Designing a small binder for a YgjP-like metallopeptidase domain

The chosen site on this YgjP-like metallopeptidase domain-containing protein posed a mixed chemical problem. Its helices and strands offered nonpolar side chains among many lysines and arginines and a few carboxylates. A binder had to cover the oily patches without cutting nearby charges off from water or a partner.

Target sequence: MVENVKIIRKKIKNMYLVVNPDCSVVVKAPVHVSDEYINSFIKKKESWIKKHLENFESLNSKSVAKKYIDGELFKYLGNEYILKVYPSKKEYLEISDNFFNLYVLETNDFEKKKKIIEKFYRKRAEIELFEIFKSNYKVVTEKMPDFSVRKMKKRWGSCSFHKNKIILNERLIEKSKDCIEYVVFHELAHLRYPNHSKDFYNYLTELMPEWKVKKLKLNERH

Starting binder, 65 residues: DEEEYKEEQRKEYLEEMADEDIDPSDVEIDVVYFEDEDGKWAAVYVGRKDEDGEYDWYLHKIKKL

In silico complex, binder last:
Amino acid sequence: MVENVKIIRKKIKNMYLVVNPDCSVVVKAPVHVSDEYINSFIKKKESWIKKHLENFESLNSKSVAKKYIDGELFKYLGNEYILKVYPSKKEYLEISDNFFNLYVLETNDFEKKKKIIEKFYRKRAEIELFEIFKSNYKVVTEKMPDFSVRKMKKRWGSCSFHKNKIILNERLIEKSKDCIEYVVFHELAHLRYPNHSKDFYNYLTELMPEWKVKKLKLNERH
Amino acid sequence: DEEEYKEEQRKEYLEEMADEDIDPSDVEIDVVYFEDEDGKWAAVYVGRKDEDGEYDWYLHKIKKL
């Protein structure tokens, strides 16, 4: 049973269920619908709700706000890196060994440090996620799907079958390459099986026999 | 012809997003060309203007040339 569902009654005709990125669950219901009917609706949607909550919990596993100070930990391709901040006229981020070496004009400039690191993550995600996608899509389809990378609040990736398009979440750059491969194969499998049927999972197993292990690893909180 | 390609991508994006309430003047396109062992590519970026007037850019698609 899904717990802590907020019920909001409004002058509306249809009942709506929303799972928010902060993991809150809201039902918007017509003013005259009984509590019993709303609870039955929630129960019918329980599996859907739990799936979305699990996805958001994984996406929010690093919800602690970053301060961008010396010694702070950042993840990149499944490894942890220690932030070091240096004063410099040239502003950039460089990885060496297990360090994120951040060069910035003013070491206390929070917004500049944040922008430099976010730009690095975005640039690396575009490169690394595309290389993994490019190396694997031909197992499923001859024509390369359109490939996009963007920040997503609700999922690690998506597939638009009708548009032949795969979208990956920028946040995947923090995960190990095998976890990224799992998401790529998961989304590519939707080109053949739009829903999560038994045939979908049989096909996914054919593409990546270890996918269950990688899914668990992807959802680990570290 | 890079400007023609940008204009084509802008039109395509705006059509794709027709169901959303998007001000076309808040949309910018940039194209970055690169080459690897598999050939030449174009990375199409879409920029959306945020509340602060700054553009939020993302990789919209990659095309092989």
């Amino acid at each position: 049973m899904v717990e802590n569902v907020k019920i909001i009654r409004k002058k509306i005709k249809n009942m709506y269920l929303v799972v928010n990125p902060d993991c809150s669950v809201v039902v918007k219901a017509p003013v005259h619908v009984s509590d019993e009917y709303i609870n039955s609706f929630i129960k019918k949607k329980e599996s859907w709700i739990k799936k979305h909550l699990e996805n958001f919990e994984s996406l929010n596993s690093k919800s602690v706000a970053k301060k961008y100070i010396d010694g702070e930990l950042f993840k990149y391709l499944g490894n942890e890196y220690i932030l070091k901040v240096y004063p410099s006229k040239k502003e950039y981020l460089e990885i060496s060994d297990n360090f994120f070496n951040l060069y910035v004009l003013e070491t206390n400039d929070f917004e500049k440090k944040k922008k430099i690191i976010e730009k690095f993550y975005r640039k690396r995600a575009e490169i690394e996620l595309f290389e993994i996608f490019k190396s694997n899509y031909k197992v499923v389809t001859e024509k390369m799907p359109d490939f996009s990378v963007r920040k997503m609040k609700k999922r690690w990736g998506s597939c638009s079958f009708h548009k032949n398009k795969i979208i990956l979440n920028e946040r995947l750059i923090e995960k190990s390459k095998d976890c990224i491969e799992y998401v790529v194969f998961h989304e590519l499998a939707h080109l053949r099986y739009p829903n999560h049927s038994k045939d979908f999972y049989n096909y996914l197993t054919e593409l990546m026999p270890e996918w269950k292990v990688k899914k668990l690893k992807l959802n680990e909180r570290h | 012809d890079e400007e023609e390609y940008k204009e084509e991508q802008r039109k395509e994006y705006l059509e794709e997003m027709a169901d959303e309430d998007i001000d076309p003047s808040d949309v910018e396109i940039d194209v970055v060309y690169f080459e690897d062992e598999d050939g030449k590519w174009a990375a199409v970026y879409v920029g959306r203007k945020d509340e602060d007037g700054e553009y939020d850019w993302y990789l919209h698609k990659i095309k092989k040339l």

The binder had a helix and three strands, the third of which formed backbone hydrogen bonds with the target's Phe147, Ser148 and Val149. Every structure and change in binding described here came from computation, not experiment. Each round applied substitutions to the baseline, the best design up to that point.

1. Asp36Glu/Asp38Ser/Lys61Arg was predicted to reduce affinity greatly relative to the starting design. The binder's Asp36 and Asp38 had formed salt bridges with target Lys134, and its Lys61 had rested against target Asp146. Lengthening one acid and removing the other may have disturbed the pairing with Lys134, but the variant could not be placed reliably on the target.

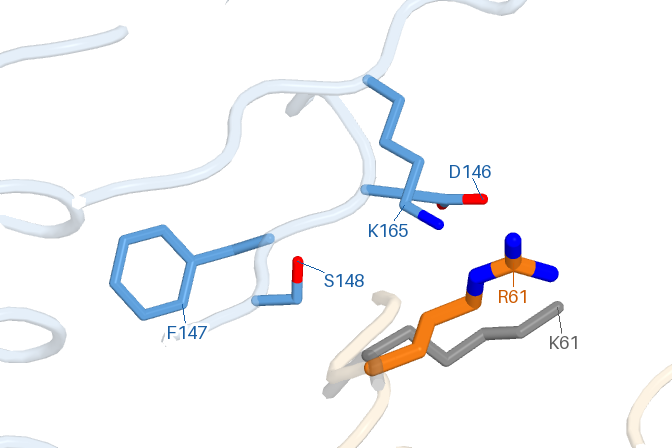
Lys61Arg near target Asp146, Phe147, Ser148 and Lys165, with the old side chain gray, the new one orange and target residues blue. The close-ups each come from a single predicted structure, whose polar contacts are dashed; the text goes by what most predictions agree on, which may be fewer bonds.

2. Predicted affinity after Glu16Gln/Asp56Glu/Ile62Gln stood far below the baseline's. Glu16, on the binder's helix, had paired with target Lys163 and Lys165, while Asp56 only grazed target Arg122. Ile62 had lain against target Phe130 and shared backbone hydrogen bonding with Phe147. The new complex was uncertain, but losing a charge and putting a polar amide beside an aromatic ring were both plausible costs.

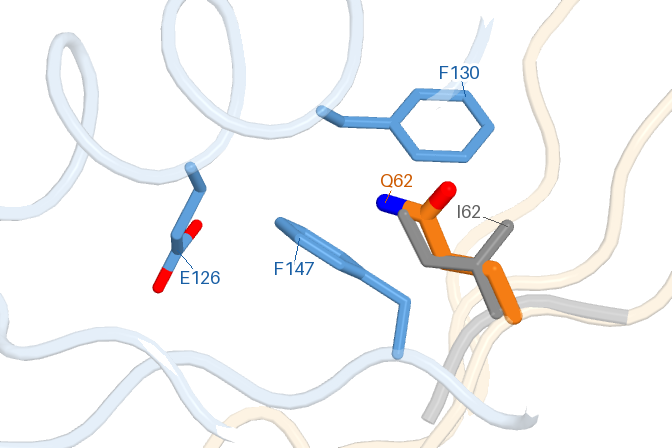
Ile62Gln, overlaid on the earlier pose, near target Glu126, Phe130 and Phe147.

3. When Glu16Gln/Asp38Ser/Tyr58Asp was applied, computed binding fell steeply. The binder gave up acids that had paired with target lysines, along with the third-strand ring that had leaned on target Arg150. No dependable pose emerged to show which loss mattered.

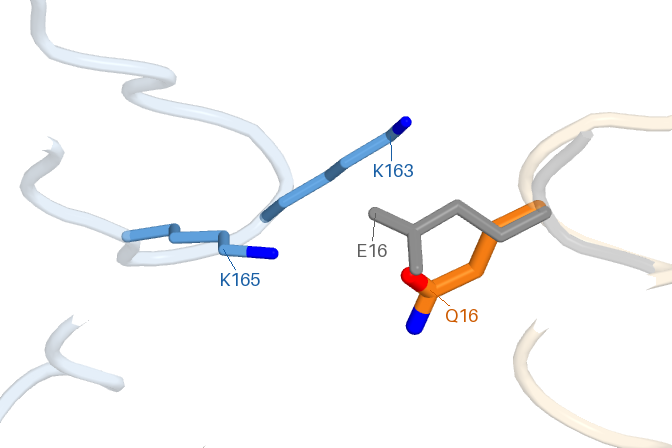
Glu16Gln, overlaid on the earlier pose, near target Lys163 and Lys165.

4. Leu59Ile: predicted binding deteriorated sharply against the baseline. Leu59, in the binder's third strand, had nestled against target Glu126, Phe147 and Val149 while its backbone bonded to Ser148 and Val149. Isoleucine is equally large and oily but branches nearer the backbone, so the loss of a convincing pose suggested that shape mattered.

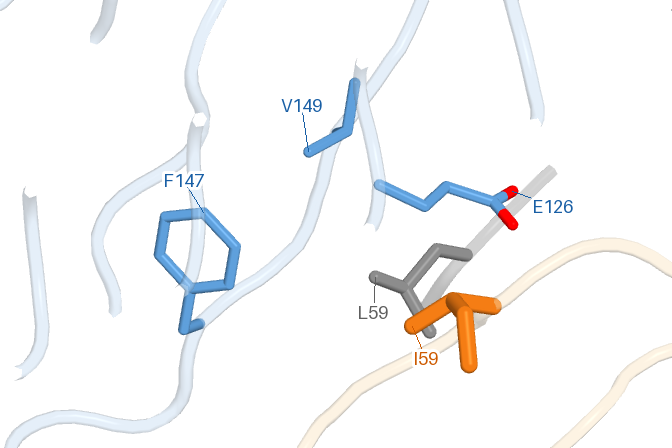
Leu59Ile beside target Glu126, Phe147 and Val149.

5. Tyr45Leu/Tyr58Ile/Leu59Ala was expected to weaken affinity greatly. Tyr45, in the binder's second strand, had hydrogen-bonded to target Glu126, which a leucine side chain cannot do. The other substitutions removed the ring beside target Arg150 and most of the side chain at 59. The binder's position became uncertain, and the effects could not be separated.

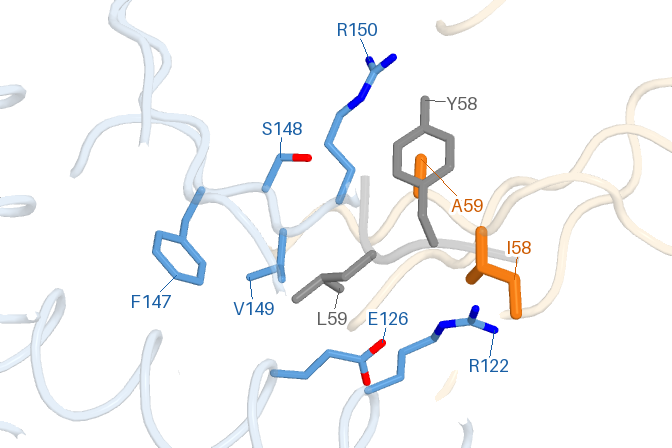
Leu59Ala and Tyr58Ile, overlaid on the earlier pose, near target Arg122, Glu126, Phe147, Ser148, Val149 and Arg150.

6. Modelled affinity after Leu59Val lay far below the baseline's, again without a trustworthy complex. Valine branches early, like isoleucine, and is smaller still. Both probably failed to reproduce leucine's fit against target Glu126, Phe147 and Val149.

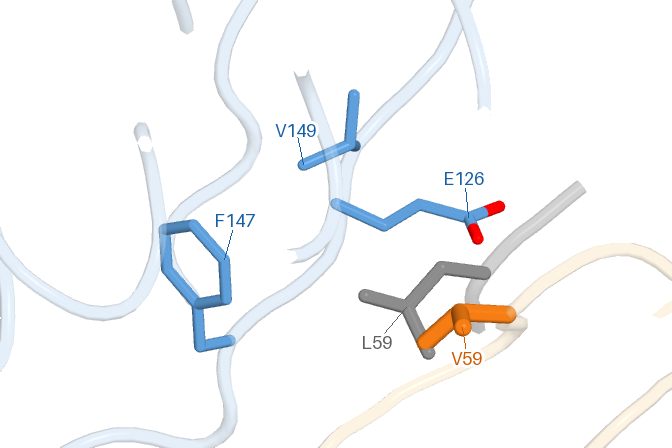
Leu59Val beside target Glu126, Phe147 and Val149.

7. With Glu54Pro, predicted binding went down. Neither residue at this third-strand position kept steady contact with the target, yet the pose shifted. The binder gained salt bridges to target Arg150 and Lys119, but lost the one to Lys163 and Tyr45's hydrogen bond to Glu126. Proline may have strained the strand; the contacts alone did not explain the decline.

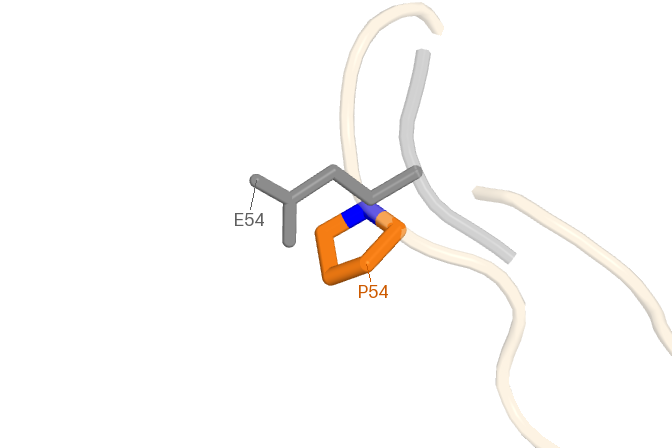
Glu54Pro, with the old binder overlaid on the new pose and no target residue close enough to draw.

8. Asp23Glu/Tyr58Arg/His60Tyr: computed binding worsened relative to the baseline. Binder Asp23, in a loop, had no lasting target contact. Arginine at 58 could have been repelled by target Arg150, and tyrosine at 60 might have disrupted histidine's hydrogen bond to target Lys165. With the pose unresolved, both ideas remained conjecture.

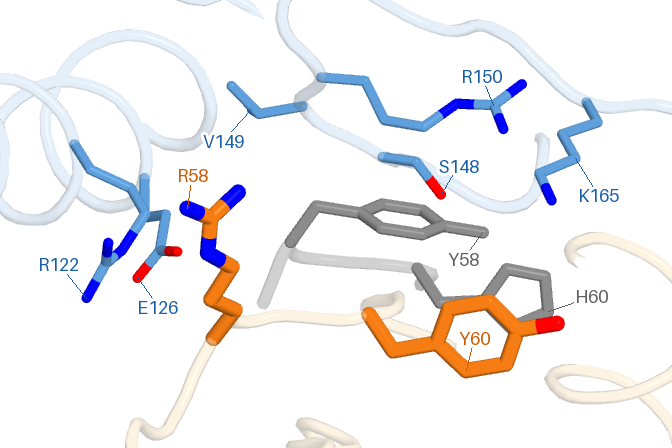
His60Tyr and Tyr58Arg near target Arg122, Glu126, Ser148, Val149, Arg150 and Lys165.

9. Glu16Asp was predicted to reduce affinity. The shorter acid kept its salt bridge to target Lys165 but no longer reached Lys163. Elsewhere, binder Tyr45 left target Glu126, while Asp50 paired with target Lys115 and Tyr58 met target Arg122. On this baseline, the gains apparently did not repay the losses.

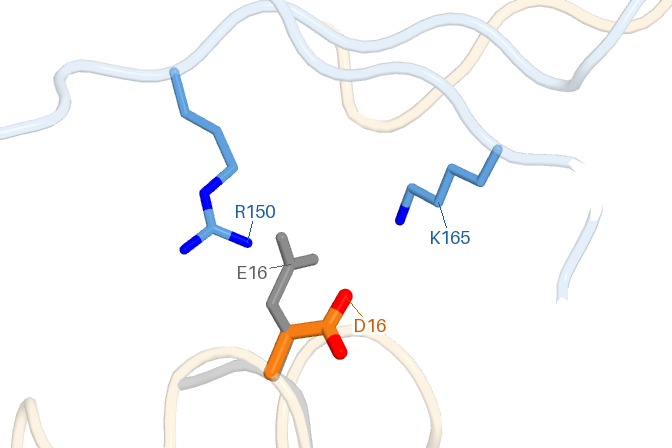
Glu16Asp near target Arg150 and Lys165, with the old binder overlaid on the new pose.

10. Expected affinity after Asp36Tyr stood far below the baseline's. Asp36, in the binder's first strand, had paired with target Lys134 but also sat near the like-charged Glu131. Tyrosine removed both the attraction and the repulsion while adding bulk, and no credible pose remained.

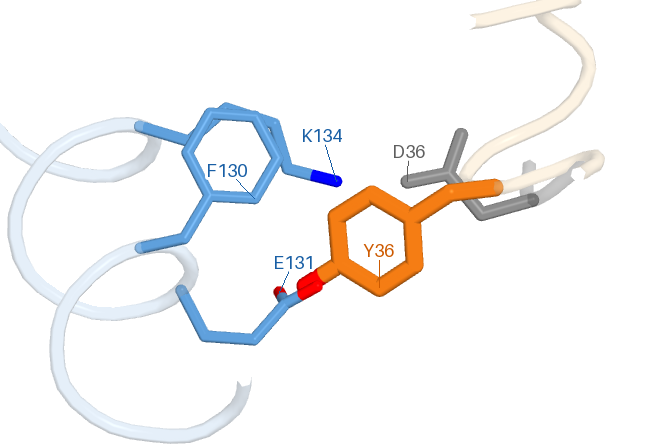
Asp36Tyr, overlaid on the earlier pose, near target Phe130, Glu131 and Lys134.

11. When Asp36Glu was applied alone, modelled binding dropped steeply and the placement was again unreliable. Keeping the charge was therefore not enough. Together with round 10, this suggested that the space by target Lys134 and Glu131 suited a short side chain.

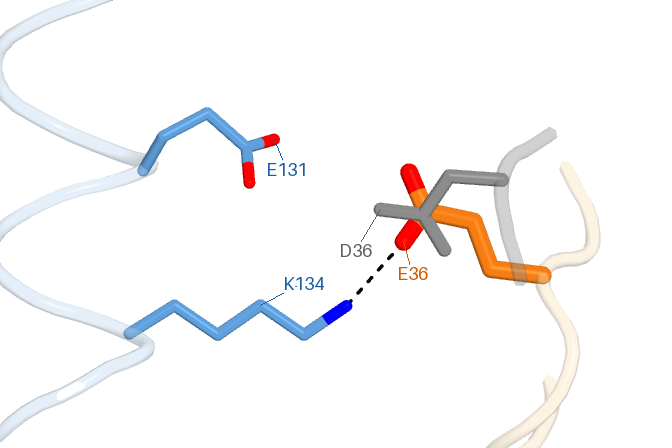
Asp36Glu beside target Glu131 and Lys134.

12. Trp41Phe: predicted binding improved over the baseline. In the binder's second strand, phenylalanine touched the same target residues as tryptophan had: Phe130, Lys134 and Met144. The smaller ring may have let the binder settle differently. Binder Glu16 exchanged target Lys163 for Arg150, Tyr58 met Arg122, and the Leu59 backbone bonded to Glu126 as Tyr45 withdrew from it. This design became the baseline.

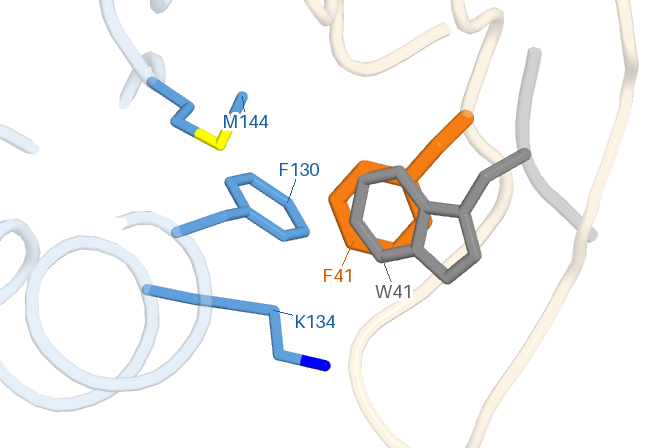
Trp41Phe against target Phe130, Lys134 and Met144.

13. Glu12Gln/Trp57Met/Leu59Phe was predicted to lower affinity greatly from the new baseline. The binder lost Glu12's salt bridge to target Lys165 and Trp57's backbone bond to target Lys123. Phe59 touched target Glu126, Ser148 and Val149 but lacked leucine's backbone bond to Glu126. Salt bridges to target Arg122 and Arg150 also vanished, so the ring's wider contact may have come at the expense of the overall fit.

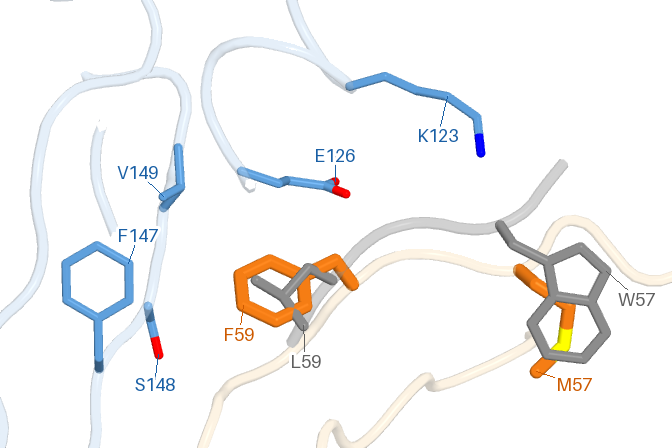
Leu59Phe and Trp57Met near target Lys123, Glu126, Phe147, Ser148 and Val149.

14. Computed affinity after Asp30Glu stood about level with the baseline's. Neither acid at this first-strand position engaged the target steadily, which probably explained the tolerance. The substitution was not kept.

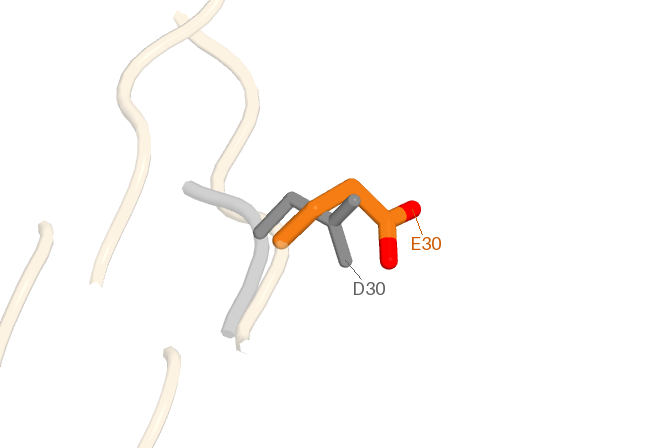
Asp30Glu, with no target residue close enough to draw.

15. With Leu59Thr/His60Ile/Lys61Phe, expected binding went down. Thr59 kept leucine's contacts with target Glu126 and added a hydrogen bond to it. However, the binder lost His60's hydrogen bonds to target Ser148 and Arg150, Lys61's salt bridge to Asp146, and Glu16's pairing with Arg150 and Lys165. Ile60 and Phe61 merely brushed the target, suggesting that oily groups were poor partners for this polar stretch.

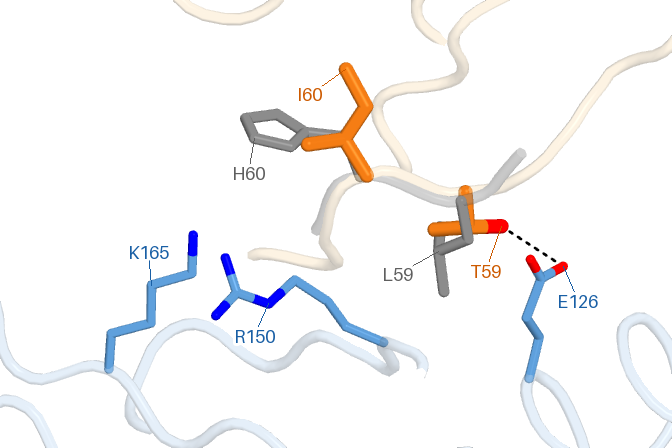
Leu59Thr and His60Ile near target Glu126, Arg150 and Lys165.

16. Glu16Asp/Glu28Lys/Val46Ala: modelled binding improved greatly over the baseline. Asp16 retained the salt bridges to target Arg150 and Lys165, and the binder's Leu59 backbone gained a hydrogen bond to Arg150. Binder positions 28 and 46, in the first and second strands, had no steady target contact before or after, though they might have influenced the fold. Glu16Asp alone had been unfavorable before Phe41 was present, so either its context mattered or its companions supplied the gain. All three were carried forward.

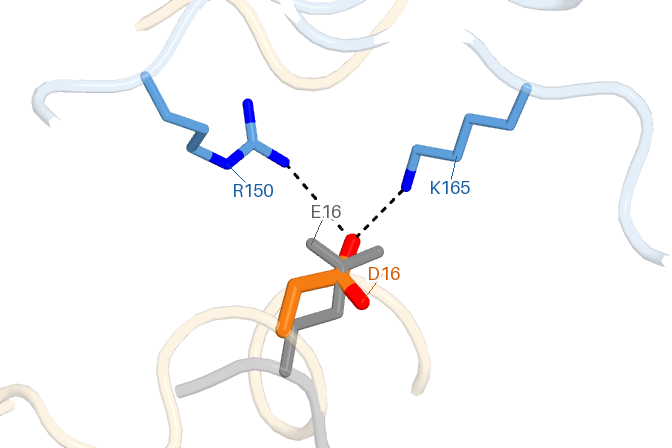
Glu16Asp beside target Arg150 and Lys165.

17. Asp50Tyr/Tyr58Asp/Leu59Thr was predicted to reduce affinity severely. In the baseline, binder Asp50 had paired with target Lys115, Tyr58 had lain against Arg122, and Leu59 had engaged Glu126 and Arg150. An acid at 58 might have been expected to suit an arginine, but the variant had no well-defined pose, and the loss could not be assigned to one substitution.

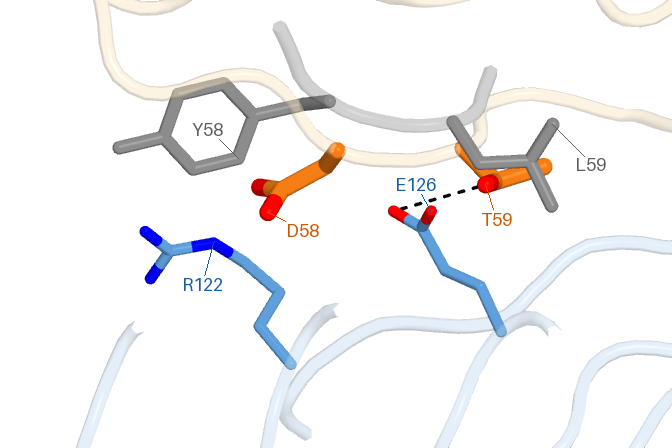
Leu59Thr and Tyr58Asp near target Arg122 and Glu126.

The best design came from round 16 and carried Glu16Asp/Glu28Lys/Trp41Phe/Val46Ala. Its interface was modelled with confidence, and its predicted binding far exceeded that of the start.

Final sequence: DEEEYKEEQRKEYLEDMADEDIDPSDVKIDVVYFEDEDGKFAAVYAGRKDEDGEYDWYLHKIKKL

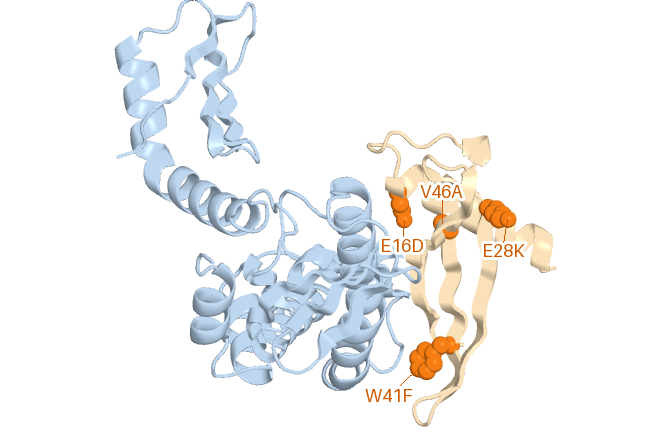
The final complex, with the target pale blue, the binder pale orange and side chains that differ from the start as orange spheres.

The predictions favored a binder whose third strand hydrogen-bonded through its backbone to target Phe147, Ser148 and Arg150, and to the helical Arg122, Lys123 and Glu126. Along that strand, the best design kept Tyr58 against Arg122, Leu59 against Glu126, a hydrogen-bonding His60 by Arg150 and a positive Lys61 by Asp146. Binder Phe34, Phe41 and Ile62 covered target Phe130, with phenylalanine preferred to tryptophan at 41. Acids met the surrounding positive charges: binder Glu12 and Asp16 at Lys165, Asp16 also at Arg150, Asp36 and Asp38 at Lys134, Asp50 at Lys115, and Asp56 at Lys119 and Arg122.

The clearest things to avoid, on these predictions, were isoleucine or valine at binder position 59, larger side chains at 36 and proline at 54. Removing interface acids, replacing Tyr58 or making positions 60 and 61 nonpolar was also disfavored, although those changes were tested only in combinations.